Side-chain swaps in an antibody Fv against a Rhodococcus ATP-binding protein

The starting design was an antibody Fv set against a helical face of an ATP-binding protein from Rhodococcus, whose sequence here may cover just one domain. All structures and binding outcomes below came from a predictive model, and none was measured in the laboratory.

Target sequence: MLTITTGLPGAGKTTFARAWVATDPQRRARVNRDDLRAMLFDAHGVLDPEQEDAVTAIERAAVANLLGVGMDVIVDATHLTDARRAVWTELAAVMGHDVVTHVIDTPVEECIRRDAARGAAGGRCVGADVITALDEKRRLAALDRG

Starting design: VH: EVQLQESGPSLVKPSQTLSLTCSVTGDSLDGFFDSWIRKFPGNKLEYMGYILPFGKENYHPSLKSRISITRDTSKNQHYLQLSSVTTEDTATYYCANAAPTYWGEGTLVTVSA VL: DIVLTQSPATLSVTPGDSVSLSCRASQSVDISAHWYQQKSHESPRLLIKYTDESESGIPSRFSGSGSGTDFTLSINSVETEDFGMYFCQQFQKGPFTFGGGTKLEIK

Folding the sequences together gives this model.
């Protein structure tokens, strides 16, 4: 089974995904793009195009291999556009699996507050302006579907 | 840049096995499965099947009893075998990589007595 | 199997015209519809992925739209190099399927 998260930065996606794995760590695995960047390149945030392409390929290969050996997998990322989610639906279809989308609908103000607190504690900080822009973009996309 | 090239016979007799090879050169950062697609006279395309990393195959249900897709990663090649061919298997055969982002040049295979 | 029906089968145009090609699925494929161009004696080329995302190197005159069961490929101001076959494909559910194609030809 493939699960993907969706939600703003600071919504609690990684907290949920880690807890989800912890419930059955022998059969559940988490894949996270930021952790791959750090592991492969000792970097935070967006890399140059060739490095980003390598991270994308390794992310997809990791998910495919884990599903192939019979694991349940959660892809821990924002997945805020239909196209970003469809990448995983297509991979799952190729692998013969269903996809579950786990929506984390934390209000934008709380996401901003949590993001700032994480940054103050030495973690990743995306920033209020970026989170607000992402929320606006996803709301406008939802109206176009509507 | 990824390049794919099909090779194999252009003429096969009914009841024989069609065997094609796909040779892949270059790097594909998008690809994680290798596939075969054919185009019949009249422009109908059929997704025949694919092979996943580590050897798991998936085939179109109508072909499942007579198709085999295999891979040799050391040669960067993958292969199609289609047994018990009939004249209805006459088509241009393409190998492909990814979903499918990259297509081979295609090879016309005629099944004729 | 999910059947993709493309219309029209043939579209005769003069260079500079703008055209729309239709693809309809027998059941929802969400946004997992992709478009390919195949010119005479060439292999197919991916134009549009995920309904509306252009593949790298594709001219901006090509665009895609739609969702669910109805999808459109639009070509704004057709150029002489654009004549050929156009196929839609669904990648939502196996077995994966293609439409029957639309031939774009010079009037």
């Amino acid at each position: 089974m493939l699960t993907i998260t969706t939600g703003l930065p600071g919504a609690g996606k990684t907290t949920f995904a880690r807890a989800w794995v912890a419930t059955d760590p022998q059969r559940r695995a988490r894949v996270n793009r930021d952790d791959l960047r750090a592991m492969l390149f000792d970097a935070h945030g967006v890399l140059d195009p060739e490095q980003e392409d390598a991270v994308t390929a390794i992310e997809r290969a990791a998910v495919a291999n884990l599903l192939g050996v019979g694991m349940d997998v959660i892809v821990d990322a924002t997945h805020l556009t239909d196209a970003r989610r469809a990448v995983w639906t297509e991979l799952a279809a190729v692998m013969g699996h269903d996809v579950v989308t786990h929506v984390i609908d934390t209000p934008v103000e709380e996401c901003i507050r949590r993001d700032a607190a994480r940054g103050a504690a030495g973690g990743r900080c995306v920033g209020a302006d970026v989170i607000t822009a992402l929320d606006e973009k996803r709301r406008l996309a939802a109206l176009d579907r509507g | 840049e990824v390049q794919l090239q099909e090779s194999g016979p252009s003429l096969v007799k009914p009841s024989q096995t069609l065997s094609l090879t796909c040779s892949v050169t270059g790097d594909s950062l998008d690809g994680f499965f290798d596939s075969w697609i054919r185009k019949f006279p009249g422009n109908k395309l059929e997704y025949m099947g694919y092979i996943l990393p580590f050897g798991k195959e998936n085939y179109h249900p109508s072909l499942k009893s007579r198709i085999s897709i295999t891979r040799d990663t050391s040669k960067n090649q993958h292969y199609l075998q289609l047994s018990s061919v009939t004249t209805e298997d006459t088509a241009t055969y393409y190998c492909a990589n990814a979903a499918p982002t990259y297509w081979g040049e295609g090879t016309l295979v005629t099944v004729s007595a | 199997d999910i059947v993709l029906t493309q219309s029209p089968a043939t579209l005769s145009v003069t260079p500079g015209d703008s055209v729309s090609l239709s693809c309809r699925a027998s059941q929802s494929v969400d946004i997992s519809a992709h478009w390919y161009q195949q010119k005479s004696h060439e292999s197919p080329r991916l134009l549009i992925k995920y309904t509306d995302e252009s593949e790298s190197g594709i001219p901006s005159r090509f665009s895609g739209s739609g969702s669910g069961t109805d999808f459109t490929l639009s070509i704004n101001s057709v150029e002489t190099e654009d004549f050929g076959m156009y196929f839609c494909q669904q990648f939502q559910k196996g077995p994966f399927t293609f439409g029957g194609g639309t031939k774009l030809e010079i009037k």

H: marks the heavy chain and L: the light chain, each numbered sequentially; residues without a prefix belong to the target.

On the heavy side, H:Phe33 and H:Tyr50 met Val94, the tyrosine also hydrogen-bonding to its backbone. H:Leu29 touched Asp53, H:Phe32 Leu91, H:Leu52 Met95 and H:Phe54 Asn65. On the light side, L:Ile31 and L:Tyr50 covered parts of the stretch from Asp82 to Glu90. L:Ser32 and L:His34 hydrogen-bonded to Glu90, L:Glu53 formed a salt bridge with Arg84, and L:Phe91 and L:Phe96 gathered around Val94. Each new design was made from the best so far, called the incumbent, and compared with it.

1. With H:F33V, computed binding went up. The valine in CDR-H1 rested against Val94 as the phenylalanine had, and H:Leu29 picked up a contact with Ala57. A smaller hydrophobic side chain may have let the loop settle more closely. This design became the incumbent.

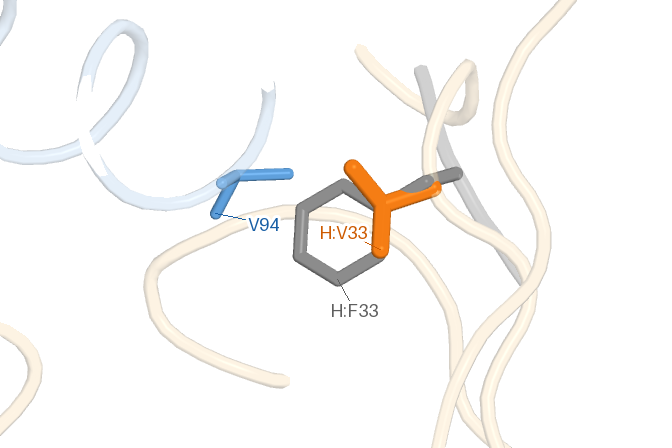
H:F33V beside Val94, with the old side chain gray, the new one orange and target residues blue. Throughout, dashed lines are the polar contacts of just the one model drawn; the text goes by what most predictions agree on, which may be fewer bonds.

2. H:D30E + L:F91S + L:F96M brought a large predicted loss, and the model could not place the Fv reliably. H:Asp30 had grazed Arg60, while the CDR-L3 phenylalanines had covered Glu90, Ala93 and Val94. Removing both rings may have stripped that patch of nonpolar cover, but the three swaps could not be judged separately.

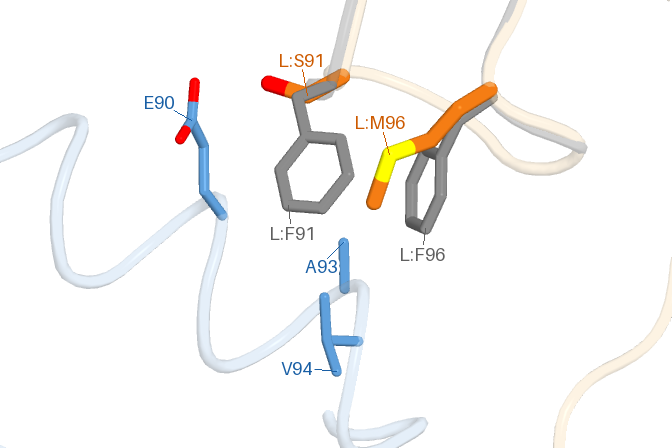
L:F91S and L:F96M laid onto the incumbent's pose, with Glu90, Ala93 and Val94.

3. H:V33D + H:Y50I + L:Y50N scored far below the incumbent, with no trustworthy pose. A charge replaced the valine beside hydrophobic Val94, and isoleucine lacked the hydroxyl that H:Tyr50 offered for hydrogen bonding. Asparagine was also much smaller than the L:Tyr50 ring that had spanned Ala83, Ala86, Val87 and Glu90. Any of these could have contributed.

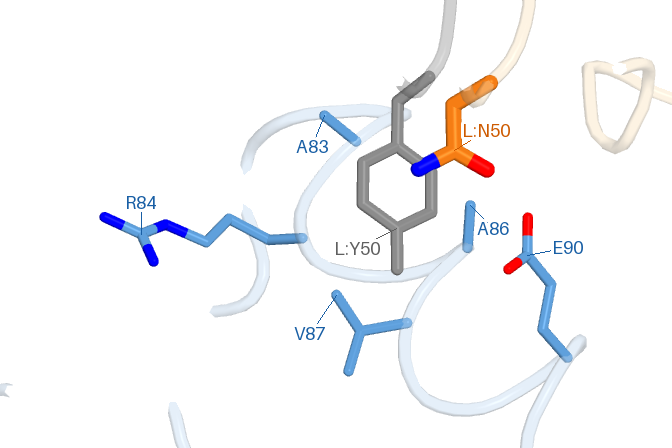
L:Y50N with Ala83, Arg84, Ala86, Val87 and Glu90.

4. L:Y50E + L:E53L came out far behind in the prediction, and its placement was uncertain. In CDR-L2, an acid replaced the ring lying near the acidic Glu90, while leucine could not keep the salt bridge to Arg84. Charge repulsion and lost contacts were both plausible causes.

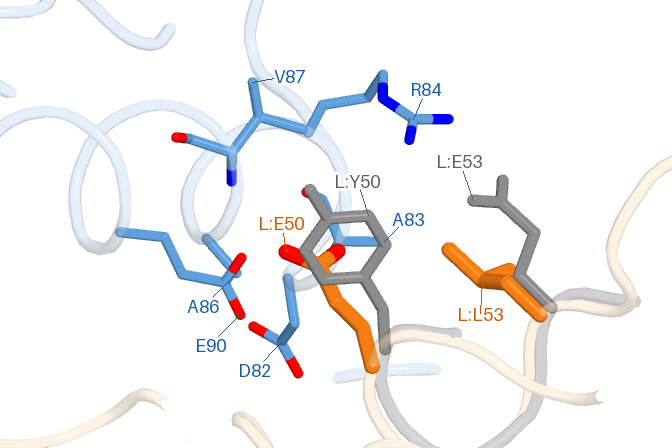
L:Y50E and L:E53L laid onto the incumbent's pose, near Ala83, Arg84, Val87 and Glu90.

5. H:D30Q alone sent computed binding sharply down and left no dependable pose. The aspartate had only brushed Arg60, so its contacts hardly explained a loss this large. Attraction to the arginine, or the shape of CDR-H1, may have depended on this short acidic side chain.

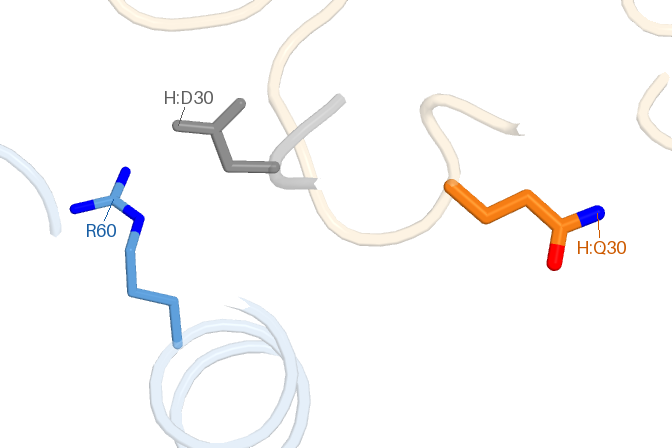
H:D30Q laid onto the incumbent's pose, beside Arg60.

6. L:I31A + L:G94R gave a predicted gain. In CDR-L1, alanine kept the isoleucine's contact with Asp82 but gave up Ala83 and Ala86. In CDR-L3, where glycine had made no lasting contact, arginine hydrogen-bonded to the Ala93 backbone. L:Tyr50 also gained a hydrogen bond to Glu90. The new bonds may have outweighed the lost packing, although neither swap was tested alone. Both were carried forward.

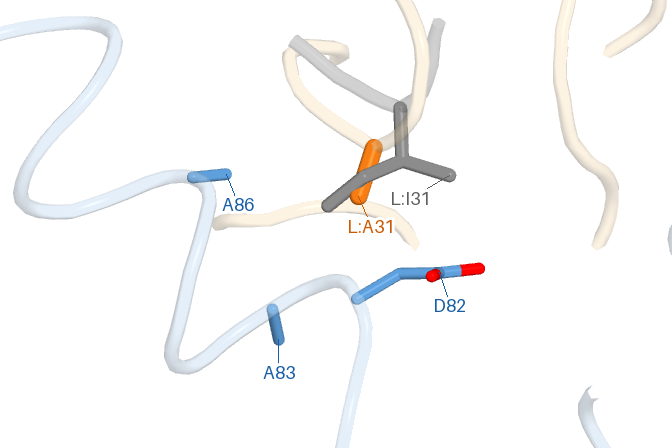
L:I31A with Asp82, Ala83 and Ala86.

7. L:Y50R + L:E53I was far less likely to bind, by the model, which found no convincing pose. Arginine might in principle pair with Glu90, but it lacked the broad ring that had lain on the helix. Isoleucine meanwhile removed the negative charge facing Arg84, so the cause remained ambiguous.

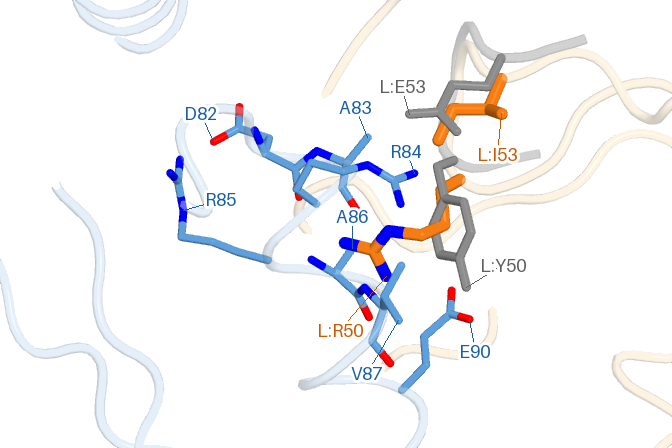
L:Y50R and L:E53I laid onto the incumbent's pose, near Ala83, Arg84, Val87 and Glu90.

8. With L:H34N, computed binding went down. The CDR-L1 histidine had hydrogen-bonded to Glu90, whereas asparagine held no persistent contact with the target. Asparagine can also donate hydrogen bonds, so the likely problem was its shorter reach.

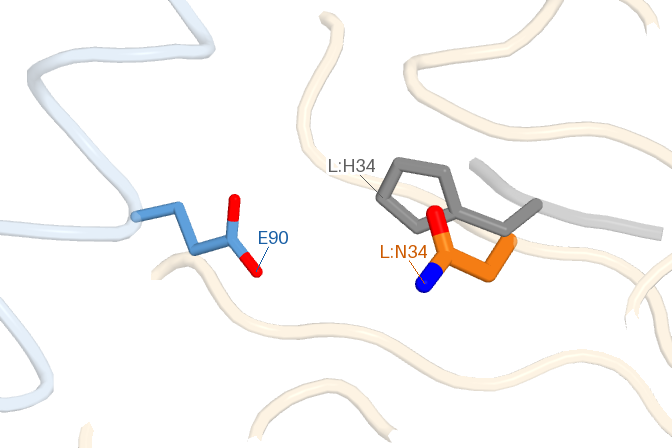
L:H34N beside Glu90.

9. H:F32Y + L:Y50A produced a large predicted loss. The ring at H:32, which by then lay on Ala64, moved to Ala61. L:Ala50 touched only Ala83, giving up the tyrosine's packing on Ala86, Val87 and Glu90 and its hydrogen bond. Added contacts from H:Val33 to Val94 and L:Phe91 to Ala86 did not compensate. The missing tyrosine was the likelier cause, though it was not isolated here.

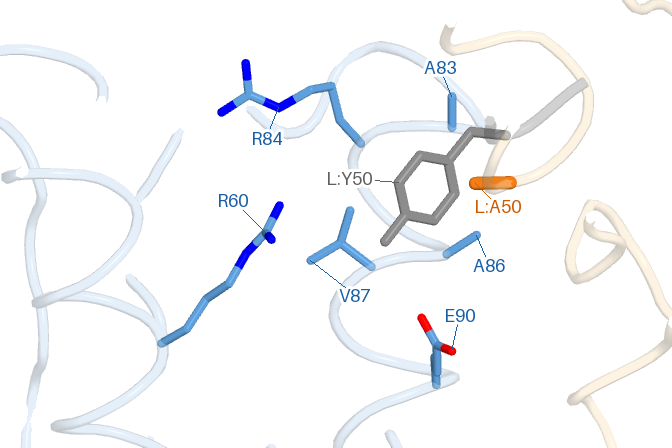
L:Y50A with Ala83, Ala86, Val87 and Glu90.

10. L:Y50V scored far below the incumbent and could not be placed with confidence. This swap isolated the position, showing that replacing the tyrosine could be enough for a large predicted loss. Valine was hydrophobic, but presumably too short to span Ala83 to Glu90, and it had no hydroxyl. Like the asparagine, glutamate, arginine and alanine before it, it could not combine a flat surface with a hydrogen bond.

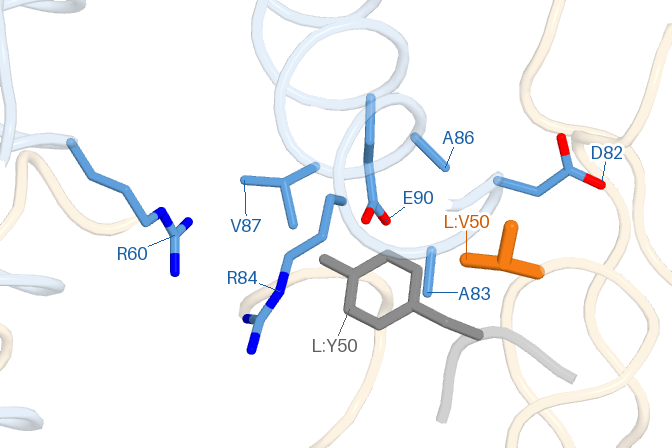
L:Y50V with Ala83, Ala86, Val87 and Glu90.

11. L:F91G came out ahead in the prediction. The phenylalanine had pressed against Glu90, while glycine only skimmed Glu90 and Ala93. Reduced contact did not itself explain a gain; perhaps the ring had crowded the glutamate, or glycine let CDR-L3 relax. Serine here had accompanied a loss in design 2, but alongside other swaps. The glycine was kept.

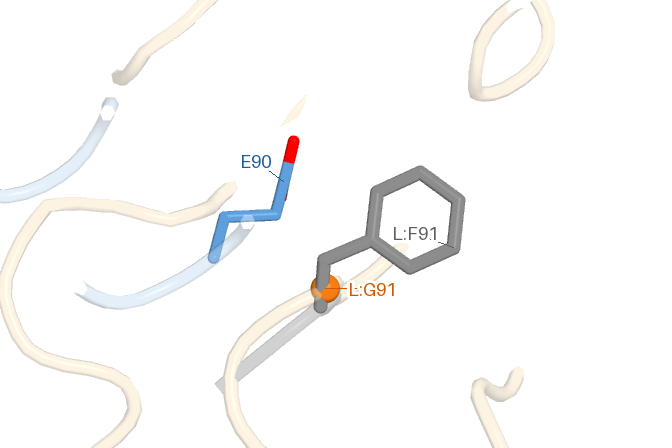
L:F91G beside Glu90.

12. H:Y50G made the Fv less likely to bind, by the model. The CDR-H2 tyrosine had both packed against Val94 and hydrogen-bonded to its backbone. Glycine did neither, and a contact gained between L:Ser32 and Glu90 did not make up the difference. Unlike the ring at L:91, this one appeared to be doing useful work.

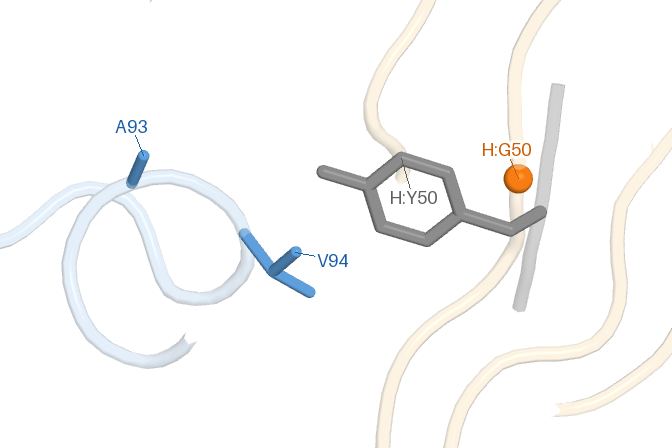
H:Y50G with Ala93 and Val94.

13. Computed binding rose with H:F32L + H:P53F + L:D52E. H:Leu32 lay on Arg60 and Ala64, where the phenylalanine had met Ala64 and Leu91. H:Phe53 reached Ala64 and Asn65, whereas proline had made no stable contact, and neighboring H:Phe54 traded Val69 for Met95. The longer L:Glu52 rested on Ala83, which aspartate had scarcely reached. Fuller coverage of the helices was a reasonable explanation, with no single swap credited. All three entered the incumbent.

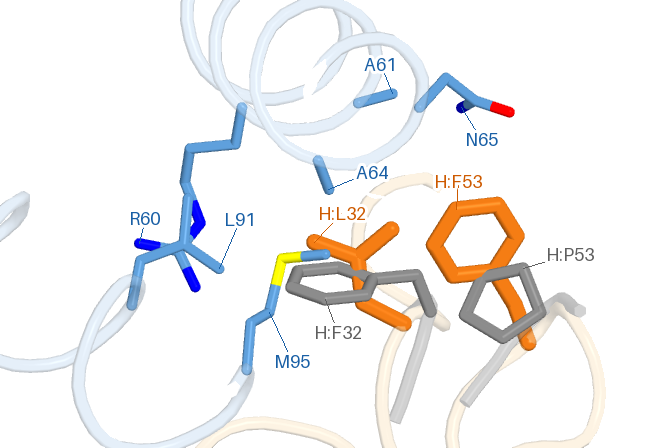
H:F32L and H:P53F near Arg60, Ala64, Asn65 and Leu91.

14. H:G31S + H:K56R + L:D30S scored about level with the incumbent. Neither H:31 nor L:30 engaged the target consistently before or after. H:Arg56 just brushed Met95, where lysine had made no regular contact. These positions seemed peripheral, and the incumbent stayed.

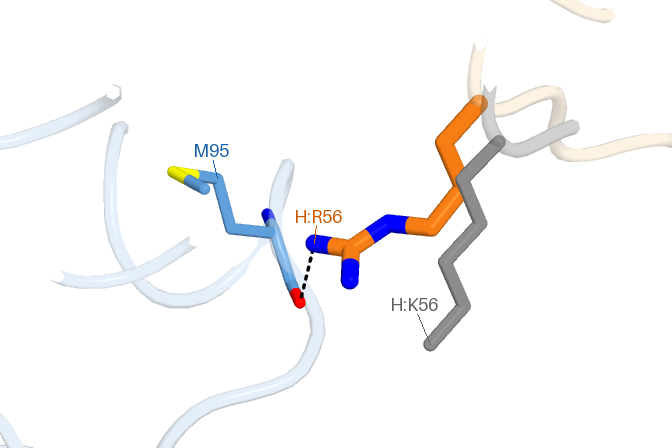
H:K56R beside Met95.

15. L:R94K left computed binding essentially unchanged. Lysine lost the arginine's hydrogen bond to the Ala93 backbone and only grazed Ala93, Val94 and Gly96, while L:Phe96 lost its contact with Ala93. That bond therefore looked dispensable, at least with another long, positive side chain in place, which cautioned against crediting it for design 6. Arginine was retained.

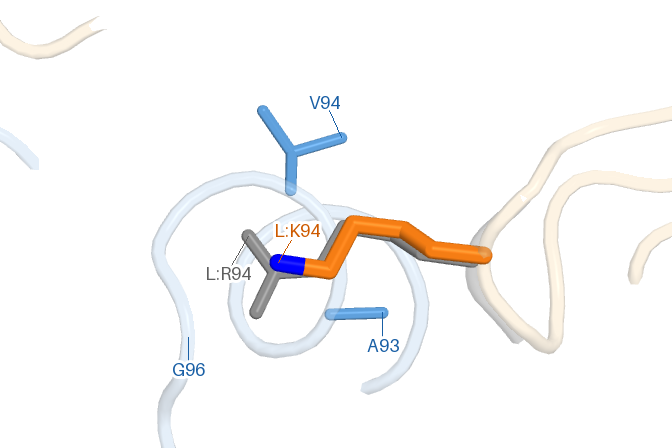
L:R94K with Ala93, Val94 and Gly96.

16. L:A31M + L:E53L + L:G91L fell far behind in the prediction. L:Met31 added Ala83 to the alanine's contact with Asp82, L:Leu91 packed against Glu90 where glycine had scarcely touched, and L:Ser32 gained a hydrogen bond to Glu90. However, L:Leu53 kept only the Ala83 contact, losing the Arg84 salt bridge, and L:Phe96 came off Ala93. The missing charge pair or renewed crowding could have been responsible; added contacts did not guarantee a predicted gain.

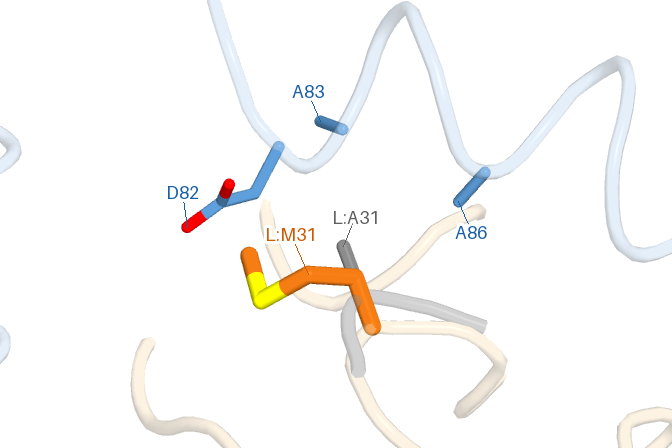
L:A31M with Asp82, Ala83 and Ala86.

The best overall was design 13, which scored far above the start and had a confidently predicted interface. It carried H:F32L + H:F33V + H:P53F + L:I31A + L:D52E + L:F91G + L:G94R.

Final design: VH: EVQLQESGPSLVKPSQTLSLTCSVTGDSLDGLVDSWIRKFPGNKLEYMGYILFFGKENYHPSLKSRISITRDTSKNQHYLQLSSVTTEDTATYYCANAAPTYWGEGTLVTVSA VL: DIVLTQSPATLSVTPGDSVSLSCRASQSVDASAHWYQQKSHESPRLLIKYTEESESGIPSRFSGSGSGTDFTLSINSVETEDFGMYFCQQGQKRPFTFGGGTKLEIK

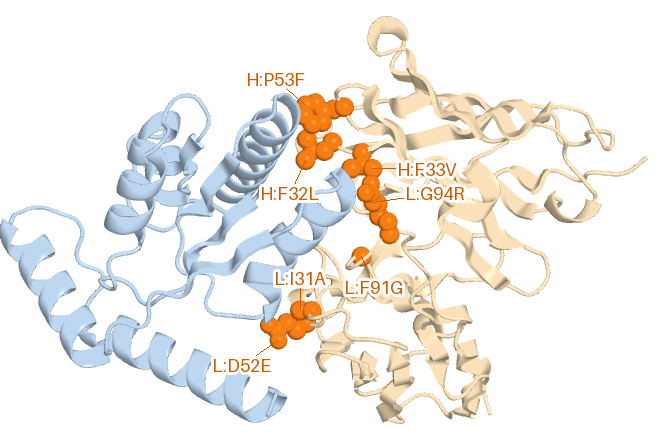
The whole final complex, with the target pale blue, the binder pale orange and side chains that differ from the start as orange spheres.

Against this target, the predictions favored a tyrosine at L:50, lying across Ala83, Ala86 and Val87 and hydrogen-bonding to Glu90, with histidine at L:34 reaching the same glutamate. They favored another tyrosine at H:50, meeting both the side chain and backbone of Val94. Acids faced the target's arginines: H:Asp30 formed a salt bridge with Arg60 in the final model, and L:Glu53 with Arg84, though the latter was never changed alone.

Hydrophobic side chains completed the favored interface, with H:Leu32 and H:Phe53 around Ala64, H:Leu52 and H:Phe54 on Met95, and L:Phe96 on Ala93 and Val94. Valine was preferred to phenylalanine at H:33, as was glycine at L:91, while L:94 accepted arginine or lysine. The predictions argued against replacing either tyrosine, shortening L:His34, neutralizing the acids facing Arg60 and Arg84, or restoring bulk at L:91 beside Glu90.